The target is BVG79_00261, a UPF0102 family protein from Rhodobacterales. The site combines one face of a helix with neighbouring strands and loops, placing charged side chains beside a hydrophobic patch.

Target sequence: MTNGLRNTLQGAAAEDAVLRHYQALGANLLHRRWRGAGAEIDLILQHADLTLFVEVKSAPTFDRAAFALSPAQAQRIIRAADSYMAGRLQPTRLDLALVDGQGHVRVIENAFFI

Starting binder, a 93-residue minibinder with three helices: MSELEEEVEDAKSMLRIILYNFAYNFLKAVEEGEEAIREALREFKKALVKFVAFFARVLMESPELLKSLAKELEKFIKELKKMVEEYKRRRRR

Structure prediction before any mutation:
């Protein structure tokens, strides 16, 4: 019997589902798995004047996926996003995108503030 | 051995992100009216209070951090005024 975790949407497939979600809303992909300041940001997108930094978490349920973001990881992602902006004065949002075991996407906007 | 220095950079990075996110939330709230603006300001205040509480030790141990944060805020206020003016030009009725 296959472990149920193997039936959970894999990281790359989860990122694809999230990317399609944002593209349907009119966002354009800038970078995937961008590395800076010692961290990796899953998706960087542009939607009109807004620069979006998205962390993707997947699990069998949305509640389980939400627990996957630790405070330490959140701080590293914040540092990386700040590095990416490099002093550009542009509206920014950091989102947590959750993918459940069936590939459904739920976004928590502004999820990285304390 | 640069834990304090790393914490200082973390604080500066978090403040910048809070400020630019507020710019987004504020401009969006202007479309929706006074109630949305009050909520955006309330959430911004909450974020700043939590920021100060979280970085309280770093702020006490690095007096220069407070000066640096004040400069960031002054810069942000100037840029936010420009963003509001540009936003109004694009959203004429």
């Amino acid at each position: 019997m296959t472990n149920g975790l193997r039936n959970t949407l894999q990281g790359a497939a989860a990122e694809d589902a999230v990317l399609r979600h944002y593209q349907a809303l009119g966002a354009n992909l800038l970078h995937r798995r961008w590395r800076g300041a010692g961290a990796e940001i899953d998706l960087i997108l542009q939607h009109a004047d807004l620069t979006l930094f998205v962390e993707v978490k997947s699990a069998p349920t949305f509640d389980r996926a939400a627990f996957a973001l630790s405070p330490a990881q959140a701080q590293r992602i914040i540092r990386a996003a700040d590095s990416y902006m490099a002093g550009r004065l542009q509206p920014t949002r950091l989102d947590l995108a959750l993918v459940d075991g069936q590939g459904h996407v739920r976004v928590i906007e502004n999820a990285f503030f304390i | 051995m640069s834990e304090l220095e790393e914490e200082v950079e973390d604080a500066k990075s978090m403040l910048r992100i809070i400020l630019y996110n507020f710019a987004y939330n504020f401009l969006k709230a202007v479309e929706e009216g006074e109630e949305a603006i009050r909520e955006a300001l309330r959430e911004f205040k909450k974020a700043l209070v939590k920021f100060v509480a979280f970085f309280a030790r770093v702020l006490m141990e690095s007096p220069e951090l407070l000066k640096s944060l004040a400069k960031e805020l002054e810069k942000f206020i100037k840029e936010l005024k420009k963003m509001v003016e540009e936003y109004k030009r694009r959203r004429r009725r």

The binder's first helix makes most of the starting contacts. Its E6, D10 and R16 form salt bridges with target R79 and D82, while its I17 rests against target A81, L94 and F113. The second helix touches target I114, and the third reaches target L89, P91 and D49.

All structures and outcomes here are computed, not measured. Each candidate is compared with the template, the best design up to that point. Swaps always name binder residues.

## Candidate 1: K50R

Once K50R is introduced, the predicted interaction persists essentially unaltered. Lysine on the second helix only grazes target I114, and arginine does the same. The swap preserves both positive charge and a marginal contact, and the template keeps lysine.

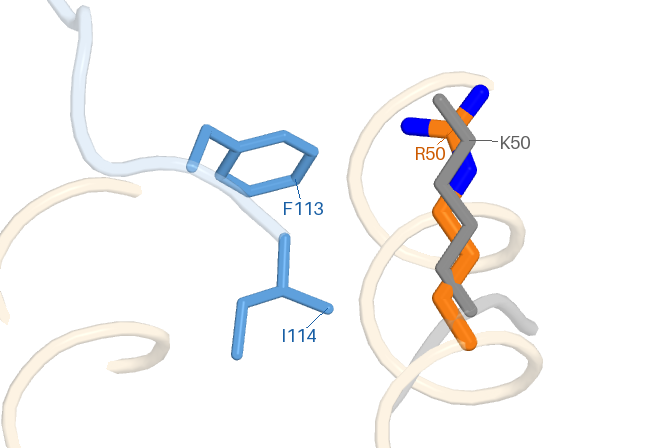
K50R near target F113 and I114, with the old side chain gray, the new one orange and target residues blue. Each close-up shows one of several predicted models, with close polar atoms joined by dashes; the text follows the consensus of the predictions, so the two can differ.

## Candidate 2: S13Y

The binding outlook for S13Y is strongly negative. Serine on the first helix fits against target R79 and D82 and hydrogen-bonds to the latter. With tyrosine, the binder cannot be placed reliably. The ring probably needs more room than this close approach allows, and serine stays.

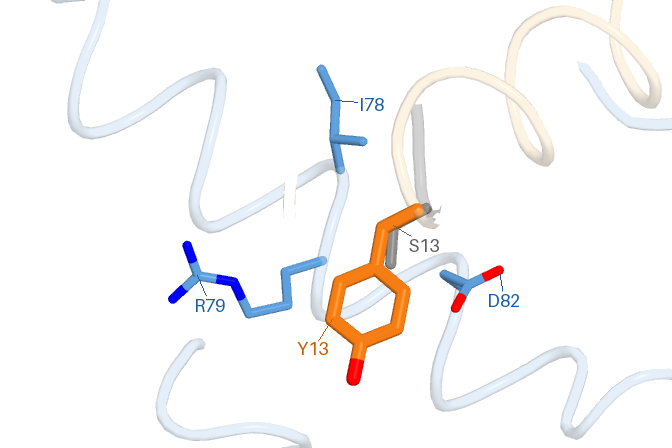
S13Y beside target I78, R79 and D82.

## Candidate 3: F54Y

Given F54Y, the model expects about the same binding. Phenylalanine on the second helix lies against target I114, whereas tyrosine gives up that contact and brushes target Q75. The added hydroxyl seems tolerated but finds no steady hydrogen bond, and the swap is not retained.

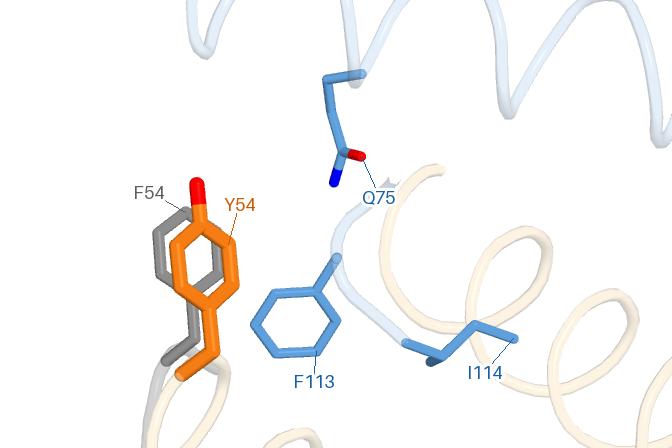
F54Y with target Q75, F113 and I114.

## Candidate 4: F55L

F55L is predicted to reduce affinity. The second-helix phenylalanine has only a glancing contact with target Q75, yet the leucine variant has no dependable binding pose. So small a contact does not explain the loss; the ring may support the binder's own packing. Phenylalanine remains.

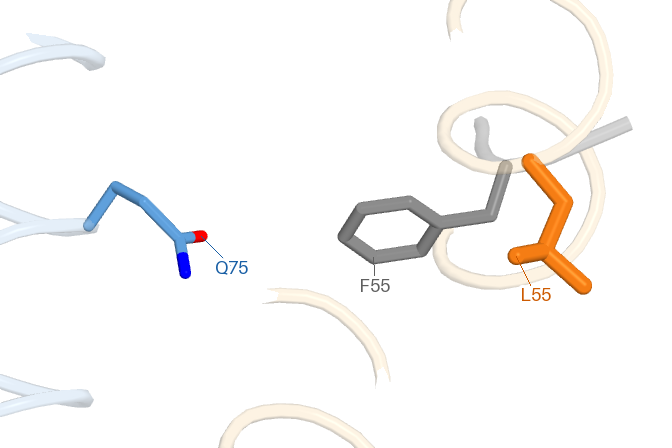
F55L near target Q75.

## Candidate 5: M83I

Variant M83I is modelled as equivalent to the template. Methionine on the third helix covers target L89 and P91, while isoleucine reaches only L89. Elsewhere, binder I17 gains contact with target D82, and binder Y20 with target R88. These changes may offset one another, and the template is unchanged.

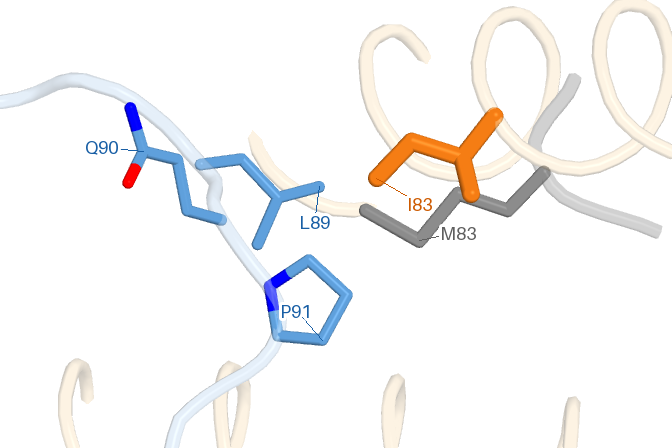
M83I beside target L89, Q90 and P91.

## Candidate 6: N25E

With N25E in place, the predicted interaction strengthens greatly. Asparagine on the first helix has no steady partner. The longer glutamate just reaches target N110, and binder I17 gains contact with target D82.

These modest changes do not fully explain so large a gain. A carboxylate may suit the surroundings, which include the N110 amide and positively charged target R93, and glutamate also favors helices more than asparagine does. N25E enters the template.

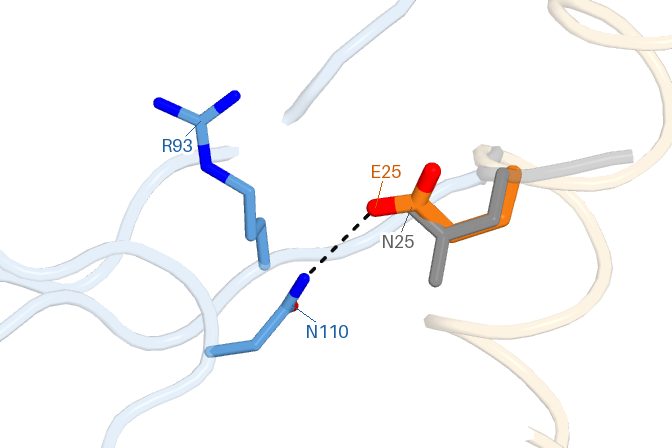
N25E with target R93 and N110.

## Candidate 7: E6A+N21K

The predicted outlook for E6A+N21K is sharply unfavorable. On the first helix, E6 forms a salt bridge with target R79. Binder N21 hydrogen-bonds to target N110 and the backbone of target T92 while resting on target F113. The variant yields no credible pose.

Alanine cannot form the salt bridge, and lysine lacks asparagine's compact pairing of donor and acceptor. Either loss could be responsible, and both swaps are discarded.

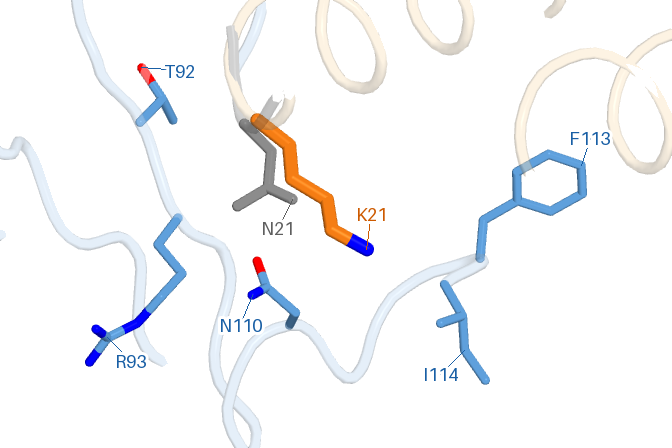
N21K among target T92, R93, N110, F113 and I114.

## Candidate 8: I17M+A47I

Given I17M+A47I, the model expects improved binding. In the template, I17 contacts target A81, D82 and L94. Methionine gives up L94 but keeps the others and adds target F53, I78, T92 and F113. On the second helix, A47 has no steady contact, while isoleucine skims target F113. Binder S13 also gains packing against target R79.

Flexible, unbranched methionine plausibly fills this largely hydrophobic pocket better, although the paired change leaves each swap's share unknown. Both are carried forward.

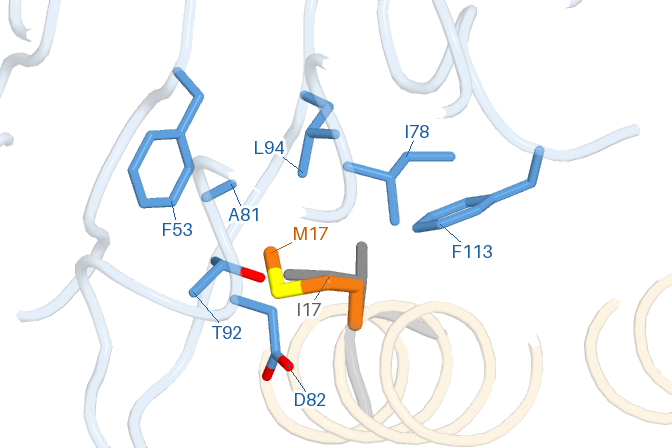
I17M amid target F53, I78, A81, D82, T92, L94 and F113.

## Candidate 9: M83L

M83L is computed to enhance affinity. In the current template, M83 contacts only target L89. Leucine covers both L89 and P91, and binder M17 gains contact with target M85. Since isoleucine brought no gain on an earlier template, shape seems to matter as well as hydrophobicity: leucine branches farther from the backbone and may fit this loop better. It joins the template.

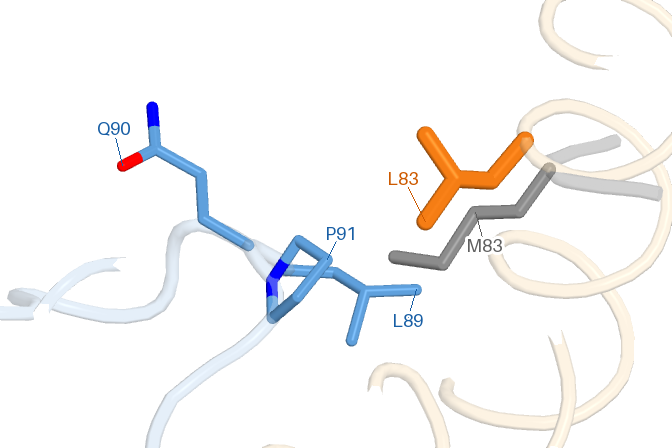
M83L against target L89, Q90 and P91.

## Candidate 10: F54L+R90Q

Variant F54L+R90Q is modelled as a severely compromised binder. Position 54 loses its packing on target I114, and position 90, on the third helix, loses its salt bridge with target D49. Neither replacement finds a steady partner. Binder Y24 gains a hydrogen bond to target R93, but binder M17 loses target M85.

Leucine's shorter reach and glutamine's lack of charge could each contribute, and their effects cannot be separated here. Neither is kept.

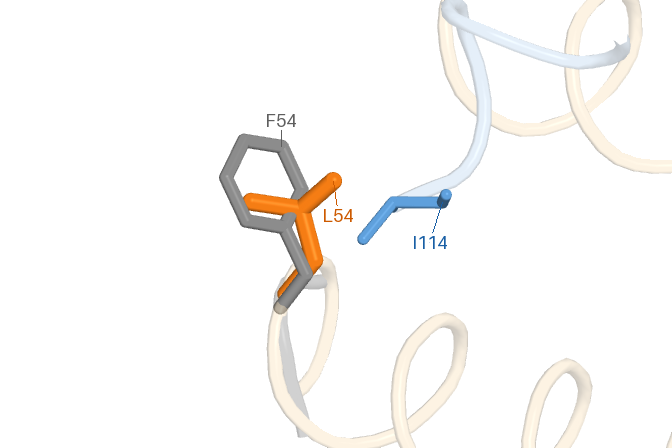
F54L near target I114.

## Candidate 11: L80E

Once L80E is introduced, the predicted interaction weakens greatly. Both side chains make only slight contact with target L89 from the third helix, and binder M17 again loses target M85. The direct contacts explain little. A charge in hydrophobic surroundings may disturb how the binder's helices pack, so the template retains leucine.

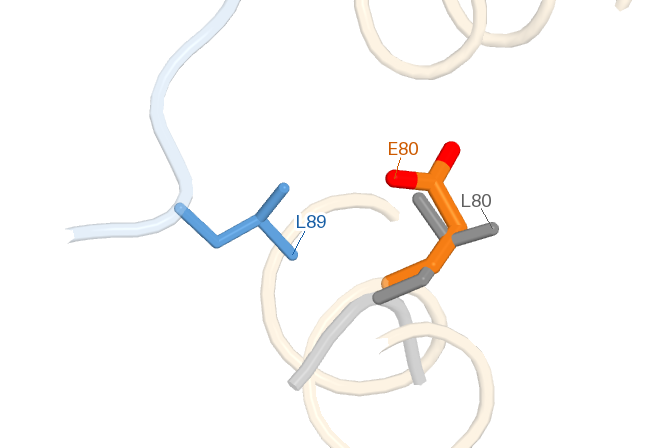
L80E near target L89.

## Candidate 12: M14T+R93Q

The binding outlook for M14T+R93Q is likely neutral. On the first helix, methionine's packing against target I78 gives way to a hydrogen bond from threonine to target Q75, perhaps an even exchange. Binder position 93, at the chain's end, has no steady contact as arginine or glutamine. The pair is not adopted.

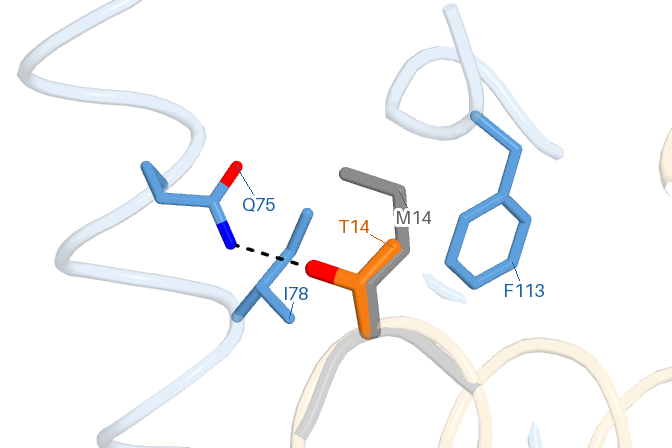
M14T with target Q75, I78 and F113.

## Candidate 13: M60E+E85K

Given M60E+E85K, the model expects little change in binding. These positions, on the binder's second and third helices, have no lasting target contact before or after. Adding one charge and reversing another apparently matters little away from the interface, and the template stands.

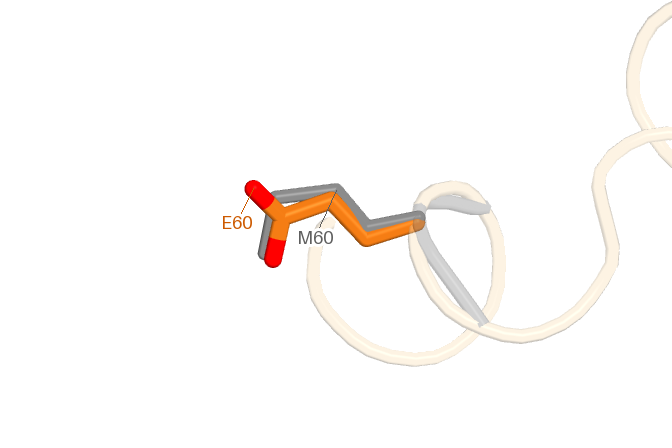
M60E, with no target residue close enough to draw.

## Candidate 14: F26L

F26L is predicted to be affinity-neutral. Although position 26 belongs to the first helix, neither side chain engages the target. Leucine preserves hydrophobic character, which may be all that is needed here. The swap is not taken up.

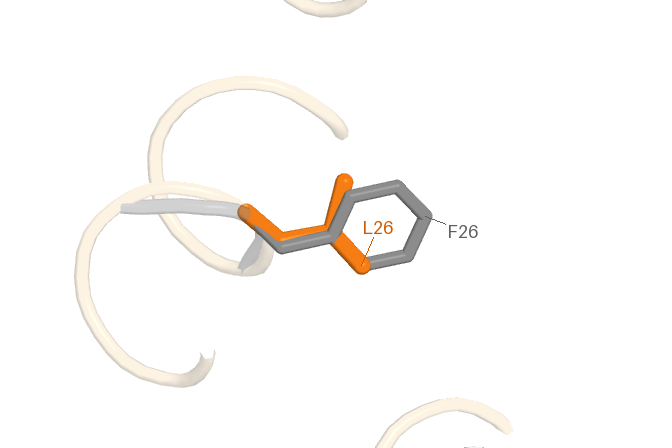
F26L, with no target residue within drawing range.

## Candidate 15: Y20S

Variant Y20S is modelled as comparable to the template. Tyrosine on the first helix lies against target M85, R88, L89 and T92, and its backbone hydrogen-bonds to that of T92. Serine keeps the backbone bond and the T92 packing and adds a side-chain hydrogen bond to T92. The other ring contacts disappear, as does binder L83's contact with target L89.

The new bond may compensate for the lost surface, or the ring may contribute less than its size suggests. Tyrosine stays.

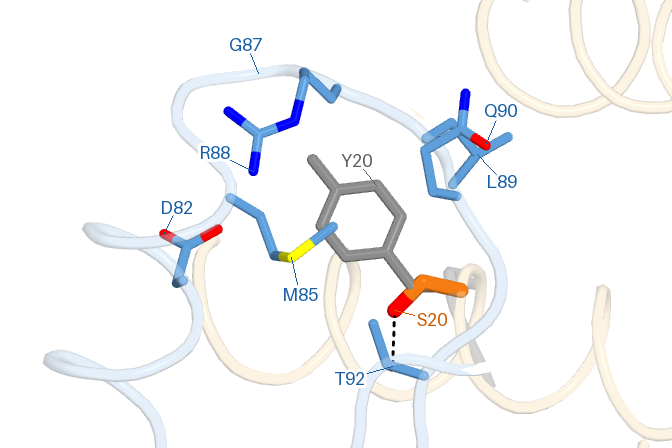
Y20S with target M85, R88, L89 and T92.

## Candidate 16: L59I+K88I

With L59I+K88I in place, the predicted interaction is much as before. Binder positions 59 and 88, on the second and third helices, make no sustained target contact in either form. The isoleucines appear to have nothing on the target to bury, and neither is retained.

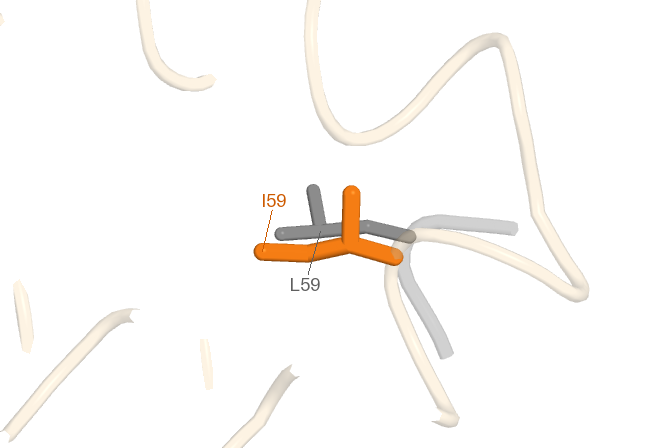
L59I, with no target residue near enough to show.

## Candidate 17: M17S

The predicted outlook for M17S is strongly negative. Methionine contacts target F53, I78, A81, D82, M85, T92 and F113, while the serine variant cannot be positioned with confidence. A small polar side chain probably leaves empty the pocket that isoleucine and methionine both occupy. The template keeps methionine.

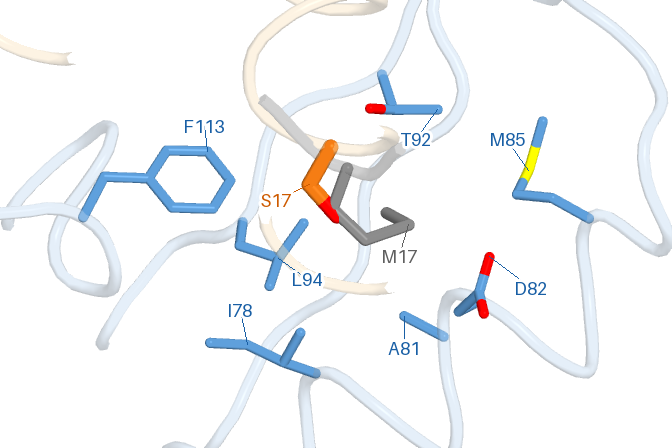
M17S laid onto the earlier design's pose, with target I78, A81, D82, M85, T92, L94 and F113.

## The resulting design

The best design is candidate 9, which carries I17M+N25E+A47I+M83L. It is predicted to bind far better than the start, with a confidently modelled interface in which binder E25 hydrogen-bonds to target N110.

Final sequence: MSELEEEVEDAKSMLRMILYNFAYEFLKAVEEGEEAIREALREFKKILVKFVAFFARVLMESPELLKSLAKELEKFIKELKKLVEEYKRRRRR

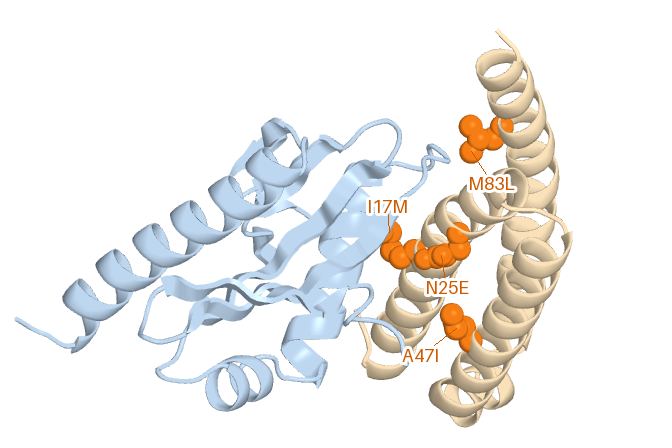
The final complex, with the target pale blue, the binder pale orange and side chains that differ from the start as orange spheres.

## What this target favors

The predictions favor a helix that places a long hydrophobic side chain at binder position 17, in the pocket lined by target F53, I78, A81, M85 and F113. Methionine serves best among those tried, though it arrives together with I47. They also favor small serine at binder position 13 beside target D82, glutamate at 25 near target N110, and leucine at 83 over target L89 and P91.

The modelled polar network is worth preserving: binder E6 and D10 with target R79, binder R16 with target D82, binder N21 with target T92 and N110, and binder R90 with target D49. So is an aromatic ring at binder position 54. The evidence for positions 6, 21, 54 and 90 rests largely on paired swaps, and positions 10 and 16 are untested.

The predictions disfavor a bulky ring at binder position 13, a small polar residue at 17, leucine in place of the ring at 55 and a negative charge at 80. The last two show that a residue with little target contact can still matter. Binder positions 14, 20 and 50 tolerate the alternatives tried, and swaps that stay out of contact with the target bring no predicted gain.